Researcher: The target is a bacterial Bro-N domain-containing protein.

Target sequence: MRRTLHNSEWWFAIVDIVAVLTDSIDPAGYVKDIRRRDAELSKGWGQIATPLWIETPGGKQKANCANTEGIFRIIQSIPSPKAEPFKRWLARVGYEWLQEIEDPELATKRTRALYKAKGYSNNWIEKRMRQEILITLRTKESRPCNLSSRP

Starting minibinder: MSRYERLIRAAFEEAGFDEETYEEYAEDILEDLREADPDGEYDDEELRNIIFYLMFEYVVLPGAARR

Computed backbone of the complex, before any changes:
């Protein structure tokens, strides 16, 4: 998977993402096909894709890259059966995120599990949930939570 | 075959990933799943959603996985 750091986040070569999420033997051609069929993806392409230099064992290569947000948008346009479960998963994630923002006390078990999977401690997670409630009820002091290093 | 292993394999099959891809990533996903659910509190559907998150982080966006 080709990737590079750009603006302090990982950007991934779009054709490599398509290669993972499809059975296509020509991922570059596949990208052209989805852009042709999805007029809104094509219209917004310049906001999604950025040509970036990527270090490879064979030297620098320039490729159209996207960050995670852009990749989520591209996944929605991939008609492959491989992409379909990820589309459904993304819809669920968006739903859960909105519930957490609107009422942190209603945060689902899945949100806690995702924080654990990212390596946050139970103490941090429970403190985070309490901080969201306190920030909602009172605005006297609003501090970013300092994350202790945890595996 | 543990319950977690069956769920991970089912998720890889649903996404259409081959056996080679499963063998490459499944052990790391299993380890993270055990950390996410140490007390066995989550049902199969909840675990499936966590597994899709982990497959996305490991298989779709390699190197974006948790550290």
């Amino acid at each position: 998977m080709r990737r590079t750091l750009h603006n302090s986040e990982w950007w991934f070569a779009i054709v490599d993402i398509v290669a993972v999420l499809t059975d296509s033997i020509d991922p570059a051609g596949y990208v052209k096909d989805i852009r042709r069929r999805d007029a809104e993806l094509s219209k917004g392409w310049g906001q999604i894709a950025t040509p970036l230099w990527i270090e490879t064992p064979g030297g620098k290569q320039k490729a159209n890259c996207a960050n995670t947000e852009g990749i989520f948008r591209i996944i929605q346009s991939i008609p492959s059966p491989k992409a379909e479960p990820f589309k459904r998963w993304l819809a669920r994630v968006g739903y859960e995120w909105l519930q957490e923002i609107e009422d942190p006390e209603l945060a689902t078990k899945r949100t806690r599990a995702l924080y654990k999977a990212k390596g946050y401690s139970n103490n941090w997670i429970e403190k985070r949930m309490r901080q969201e409630i306190l920030i909602t009820l009172r605005t006297k002091e609003s501090r970013p939570c300092n994350l202790s290093s945890r595996p | 075959m543990s319950r977690y292993e069956r769920l991970i394999r089912a998720a890889f099959e649903e996404a259409g990933f081959d056996e080679e891809t499963y063998e490459e990533y499944a052990e790391d996903i299993l380890e993270d799943l055990r950390e996410a659910d140490p007390d066995g509190e989550y049902d199969d559907e909840e675990l499936r959603n966590i597994i899709f998150y982990l497959m996305f982080e490991y298989v779709v966006l390699p190197g974006a996985a948790r550290r």

Modeller: All the structures and outcomes we discuss are computed predictions, not experimental measurements.

Researcher: The first round is Leu61Phe. Leu61, in the binder's third helix, rests against the target's Phe12, Thr68 and Ile71. Does the substitution give stronger predicted binding than the starting design, our reference?

Modeller: No, predicted binding weakens, and the variant has no reliable placement on the target. Both side chains are hydrophobic, so shape is the likely issue: a rigid ring may not fit where branched leucine does.

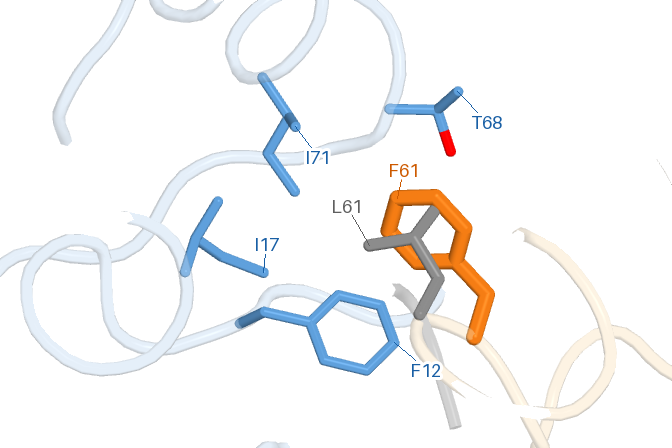
Leu61Phe beside target Phe12, Ile17, Thr68 and Ile71, with the old side chain gray, the new one orange and target residues blue. Throughout, dashed lines are the polar contacts of just the one model drawn; the text follows the consensus of the predictions, so the two can differ.

Researcher: Phe52, in the same helix, lies against the target's Pro85, Phe86 and Trp89. Describe how the Phe52Arg variant binds compared with the reference.

Modeller: It is predicted to bind more weakly, with its position left uncertain. Those target residues form a largely nonpolar surface that suits an aromatic ring. Arginine probably covers it poorly and brings a charge that is costly to bury.

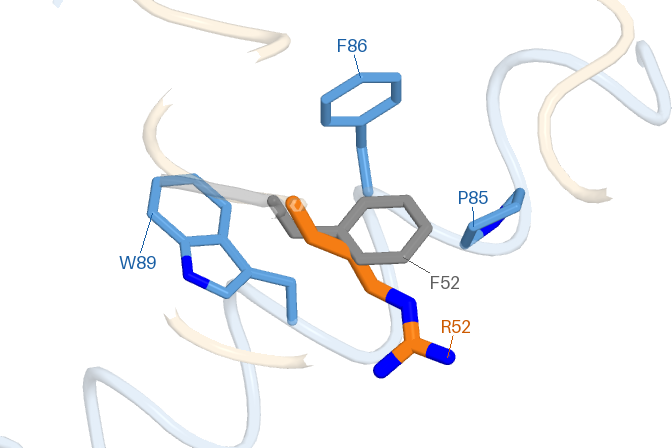
Phe52Arg laid onto the earlier design's pose, with target Pro85, Phe86 and Trp89.

Researcher: Val59, also in helix 3, only grazes the target's Val20. Rate Val59Ser as a modification to binding.

Modeller: Harmful, most likely, and no trustworthy bound arrangement is predicted. So slight a contact hardly explains that. Serine is smaller and polar, so it may loosen the binder's own packing or the hydrophobic edge of the interface.

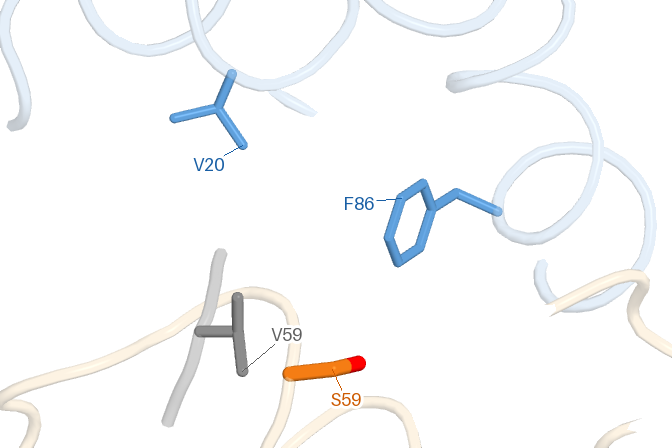
Val59Ser with target Val20 and Phe86.

Researcher: Ala15, in the binder's first helix, touches the target's Phe86. How would you characterise the impact of Ala15Thr on the bound state?

Modeller: The modelled bound state is stabilised, and this variant becomes the reference. Thr15 keeps Phe86 and also reaches Pro85. Elsewhere, the binder's Phe17 gains contact with target Lys82, Asn49 with Trp89, and Phe56 with Ile71. A modestly larger side chain seems to fill spare room and help its neighbours settle.

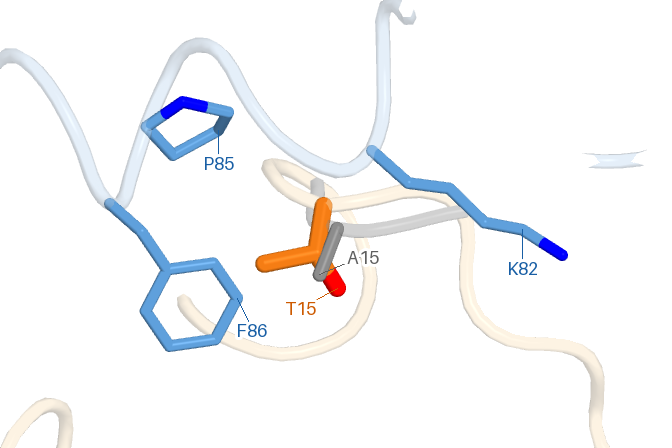
Ala15Thr with target Lys82, Pro85 and Phe86.

Researcher: Arg66, at the end of helix 3, brushes the target's Ala117. True or false: Arg66Glu would cost the binder some of its binding.

Modeller: False; predicted binding is retained at about the same level, and the reference stands. Glu66 makes no lasting contact. The binder's Leu61 gains target Ile17 and Thr68, while Phe56 loses Ile71 and Val60 loses Ile17. Position 66 is probably too peripheral for a charge reversal to matter.

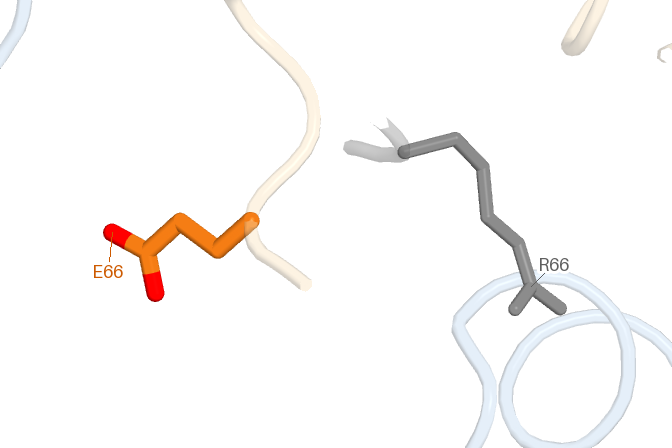
Arg66Glu, with the old binder laid onto the new pose and no target residue near enough to draw.

Researcher: Tyr42, in the loop before helix 3, leans on the target's Lys109 and Ala113. Does Tyr42His bring about stronger binding?

Modeller: No; predicted binding roughly matches the reference, so tyrosine stays. The smaller, more polar histidine has no persistent contact with the target. Since that costs so little, the tyrosine's packing probably contributes little.

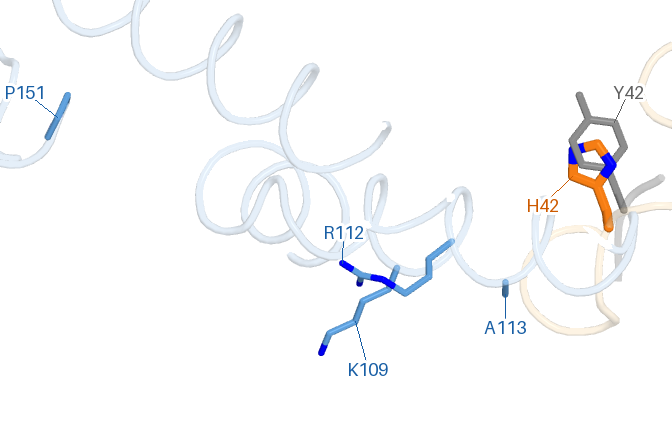
Tyr42His with target Lys109, Arg112, Ala113 and Pro151.

Researcher: Back to the binder's Thr15, which sits against target Pro85 and Phe86. Describe how Thr15Met compares with the reference.

Modeller: It is expected to bind more weakly, and no convincing complex emerges. Threonine improves on alanine but methionine falls short of threonine, which suggests limited room: enough for a short branched side chain, too little for a long one.

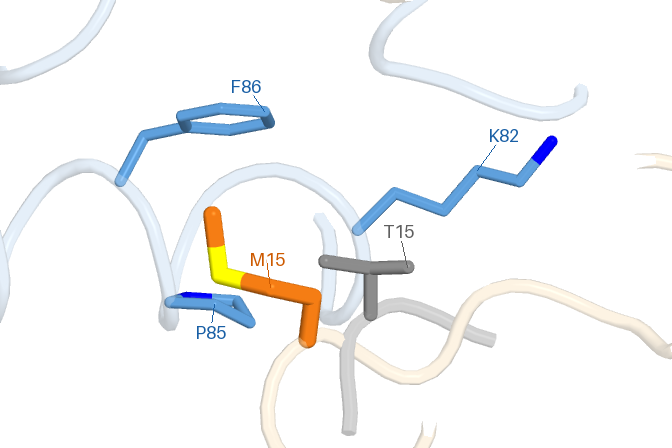
Thr15Met with target Lys82, Pro85 and Phe86.

Researcher: Met55 reaches the target's Phe86 from helix 3. Rate Met55Phe.

Modeller: Probably harmful, by the prediction, which cannot place this variant with confidence. Pairing aromatic rings can be favourable, but the binder's Thr15, Phe52 and Phe56 already gather around Phe86. Flexible methionine may fit a gap that a stiff ring cannot.

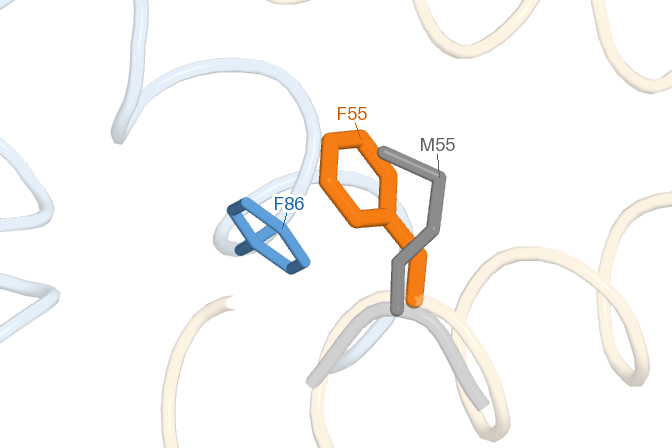
Met55Phe with target Phe86.

Researcher: Now Tyr42Leu, again replacing the loop tyrosine that meets target Lys109 and Ala113. What is its impact on the bound state?

Modeller: The computed bound state is essentially unaltered, and the reference stays. Leu42 only skims those residues, while the binder's Ala36 picks up target Ala117 and its Glu45 forms a salt bridge with target Arg92. Together with the histidine result, this suggests a tolerant position.

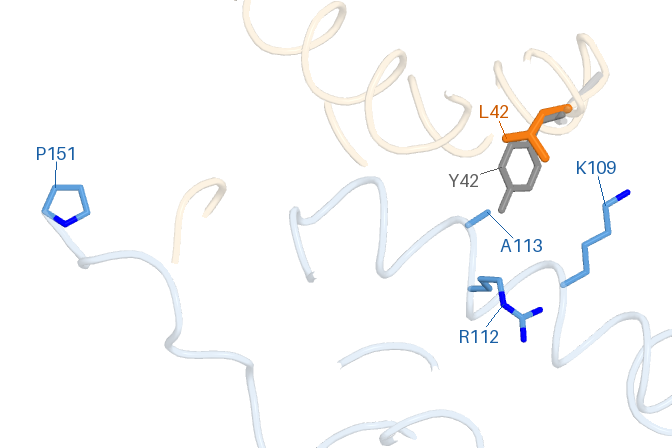
Tyr42Leu with target Lys109, Arg112, Ala113 and Pro151.

Researcher: Tyr53, in helix 3, lies against the target's Trp89. True or false: Tyr53Arg would cost some binding.

Modeller: True, binding is lost in the prediction, and the binder's placement becomes doubtful. Arginine can stack on tryptophan, but here it apparently cannot stand in for the ring. Its positive charge may also be unwelcome near the target's Lys118.

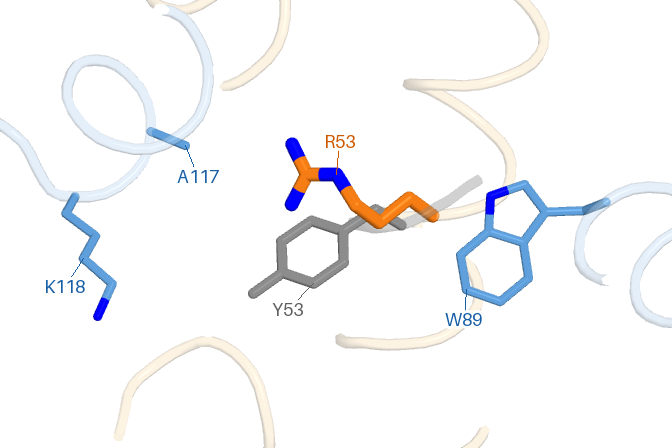
Tyr53Arg with target Trp89, Ala117 and Lys118.

Researcher: Gly16, in the loop after the binder's first helix, makes only glancing contact with target Lys82. Does Gly16Phe strengthen binding?

Modeller: No, predicted binding weakens sharply, with no dependable docking. The old contact does not account for that. Glycine can adopt backbone angles that other residues resist, so phenylalanine may distort the turn that positions the binder's Thr15 and Phe17.

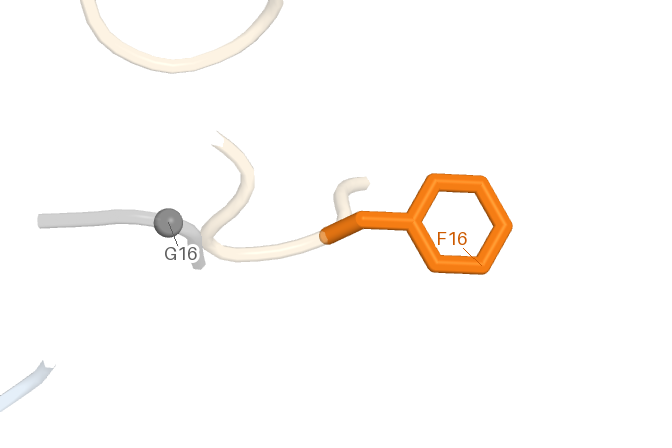
Gly16Phe laid onto the earlier design's pose, with no target residue near enough to draw.

Researcher: Asp43, in the loop before helix 3, has no sustained contact with the target. Describe how the Asp43Asn variant binds.

Modeller: It is predicted to bind much as the reference does, and is not kept. Asn43 also stays clear of the target, although the salt bridge between binder Glu45 and target Arg92 appears again. Removing a charge while keeping the shape probably matters little away from the interface.

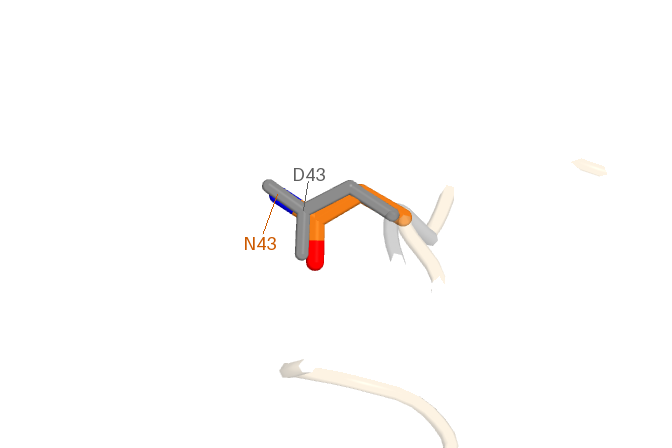
Asp43Asn, with no target residue close enough to show.

Researcher: Glu35, in the binder's second helix, is just within reach of target Lys116. Rate Glu35Leu.

Modeller: Neutral, most likely, in the prediction, so glutamate stays. Leu35 touches Lys116 just as lightly. The binder's Asp32 gains target Ala117, Leu61 gains Ile17 and Ala64 gains Phe12, without clear benefit. The glutamate apparently makes no important charge pair, and leucine finds little surface to bury.

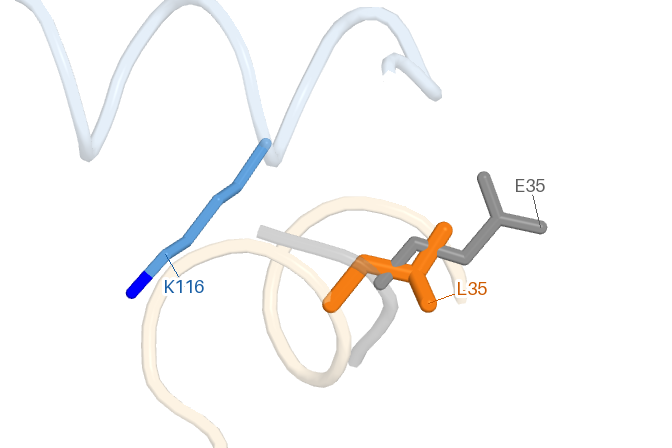
Glu35Leu with target Lys116.

Researcher: Phe56, in helix 3, nestles among the target's Thr68, Ile71, Phe72, Phe86 and Trp89. How does Phe56Lys affect the bound state?

Modeller: The modelled bound state is greatly destabilised, and no credible arrangement is found. Those residues line a mostly hydrophobic pocket. Lysine would probably leave it poorly filled while burying a charge with no acidic partner.

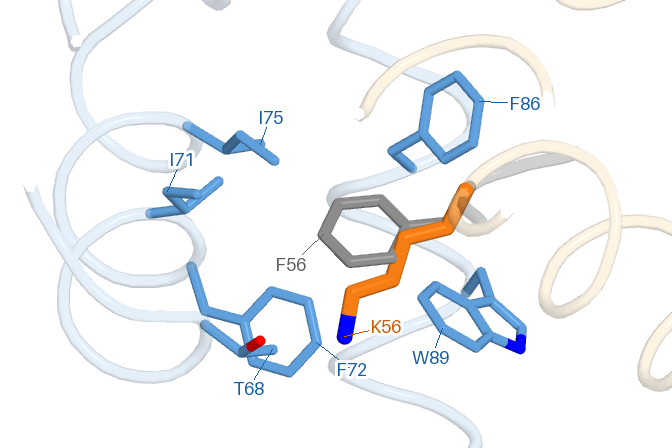
Phe56Lys laid onto the earlier design's pose, with target Thr68, Ile71, Phe72, Ile75, Phe86 and Trp89.

Researcher: Pro62, late in helix 3, touches the target's Met1. True or false: Pro62Leu would cost some binding.

Modeller: False; it gains a great deal of predicted binding and becomes the reference. Leu62 still touches Met1, but the binder shifts on the target. Its Ala64 now meets target Asp16 and Ile17, and its Ala65 meets Met1. Proline lacks the amide hydrogen needed for helical hydrogen bonding, so leucine may let the helix end form more regularly and lie against the target.

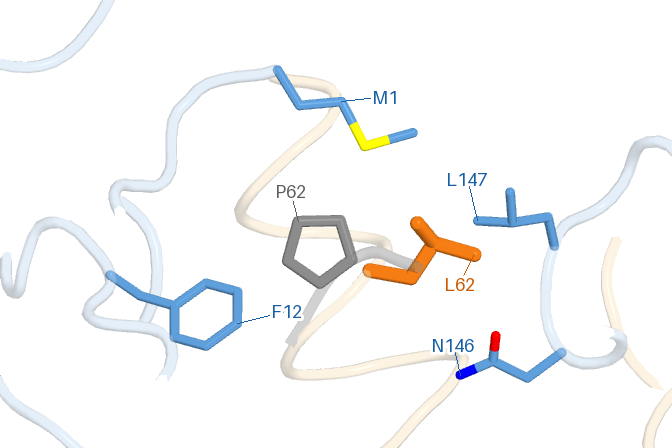
Pro62Leu with target Met1, Phe12, Asn146 and Leu147.

Researcher: Glu57, in helix 3, lightly touches the target's Asn146. Does Glu57Gln bring about stronger binding?

Modeller: No; computed binding is about level with the reference, which stays. Gln57 keeps no regular contact with the target, so neither the charge nor that light touch seems important.

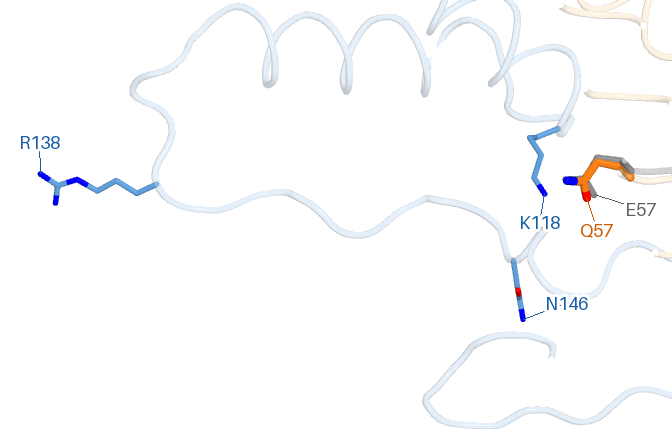
Glu57Gln with target Lys118, Arg138 and Asn146.

Researcher: Which design is best overall?

Modeller: Ala15Thr + Pro62Leu, which has a confidently modelled interface and far better predicted binding than the start.

Final sequence: MSRYERLIRAAFEETGFDEETYEEYAEDILEDLREADPDGEYDDEELRNIIFYLMFEYVVLLGAARR

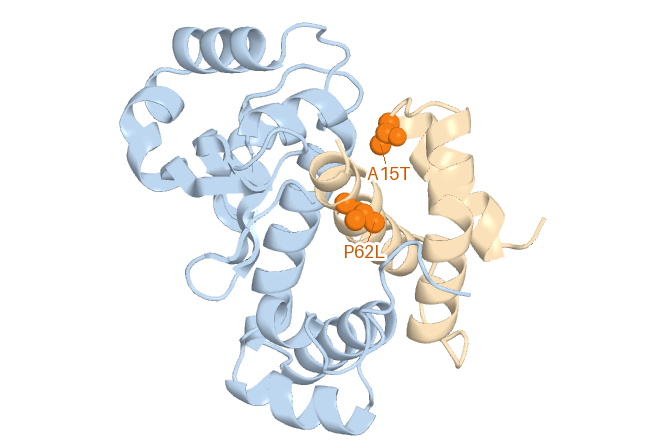
The whole final complex, with the target pale blue, the binder pale orange and the side chains that differ from the start as orange spheres.

Researcher: What does this target want from a binder?

Modeller: The predictions favour a helix with a closely fitted hydrophobic face. Binder Phe56 occupies the pocket formed by target Thr68, Ile71, Phe72, Ile75, Phe86 and Trp89. Binder Phe52 covers Pro85, Phe86 and Trp89, while Tyr53 lies against Trp89 and Lys118. These aromatic positions appear to carry the interface, and a positive side chain at any of them lowers predicted binding.

Around them, the predictions favour the binder having flexible methionine at 55, nonpolar valine at 59, leucine at 61 and compact threonine at 15, beside target Pro85. They also favour glycine in the loop at 16, and leucine over proline at 62, with the helix end lying along the target's Met1, Phe12, Asp16 and Ile17.

The changes they argue against are extra bulk at binder positions 15, 16, 55 and 61, and a small polar residue at 59, though all were assessed before the shift that comes with Leu62. Binder positions 35, 42, 43, 57 and 66 tolerate the substitutions tried, but offer no predicted gain.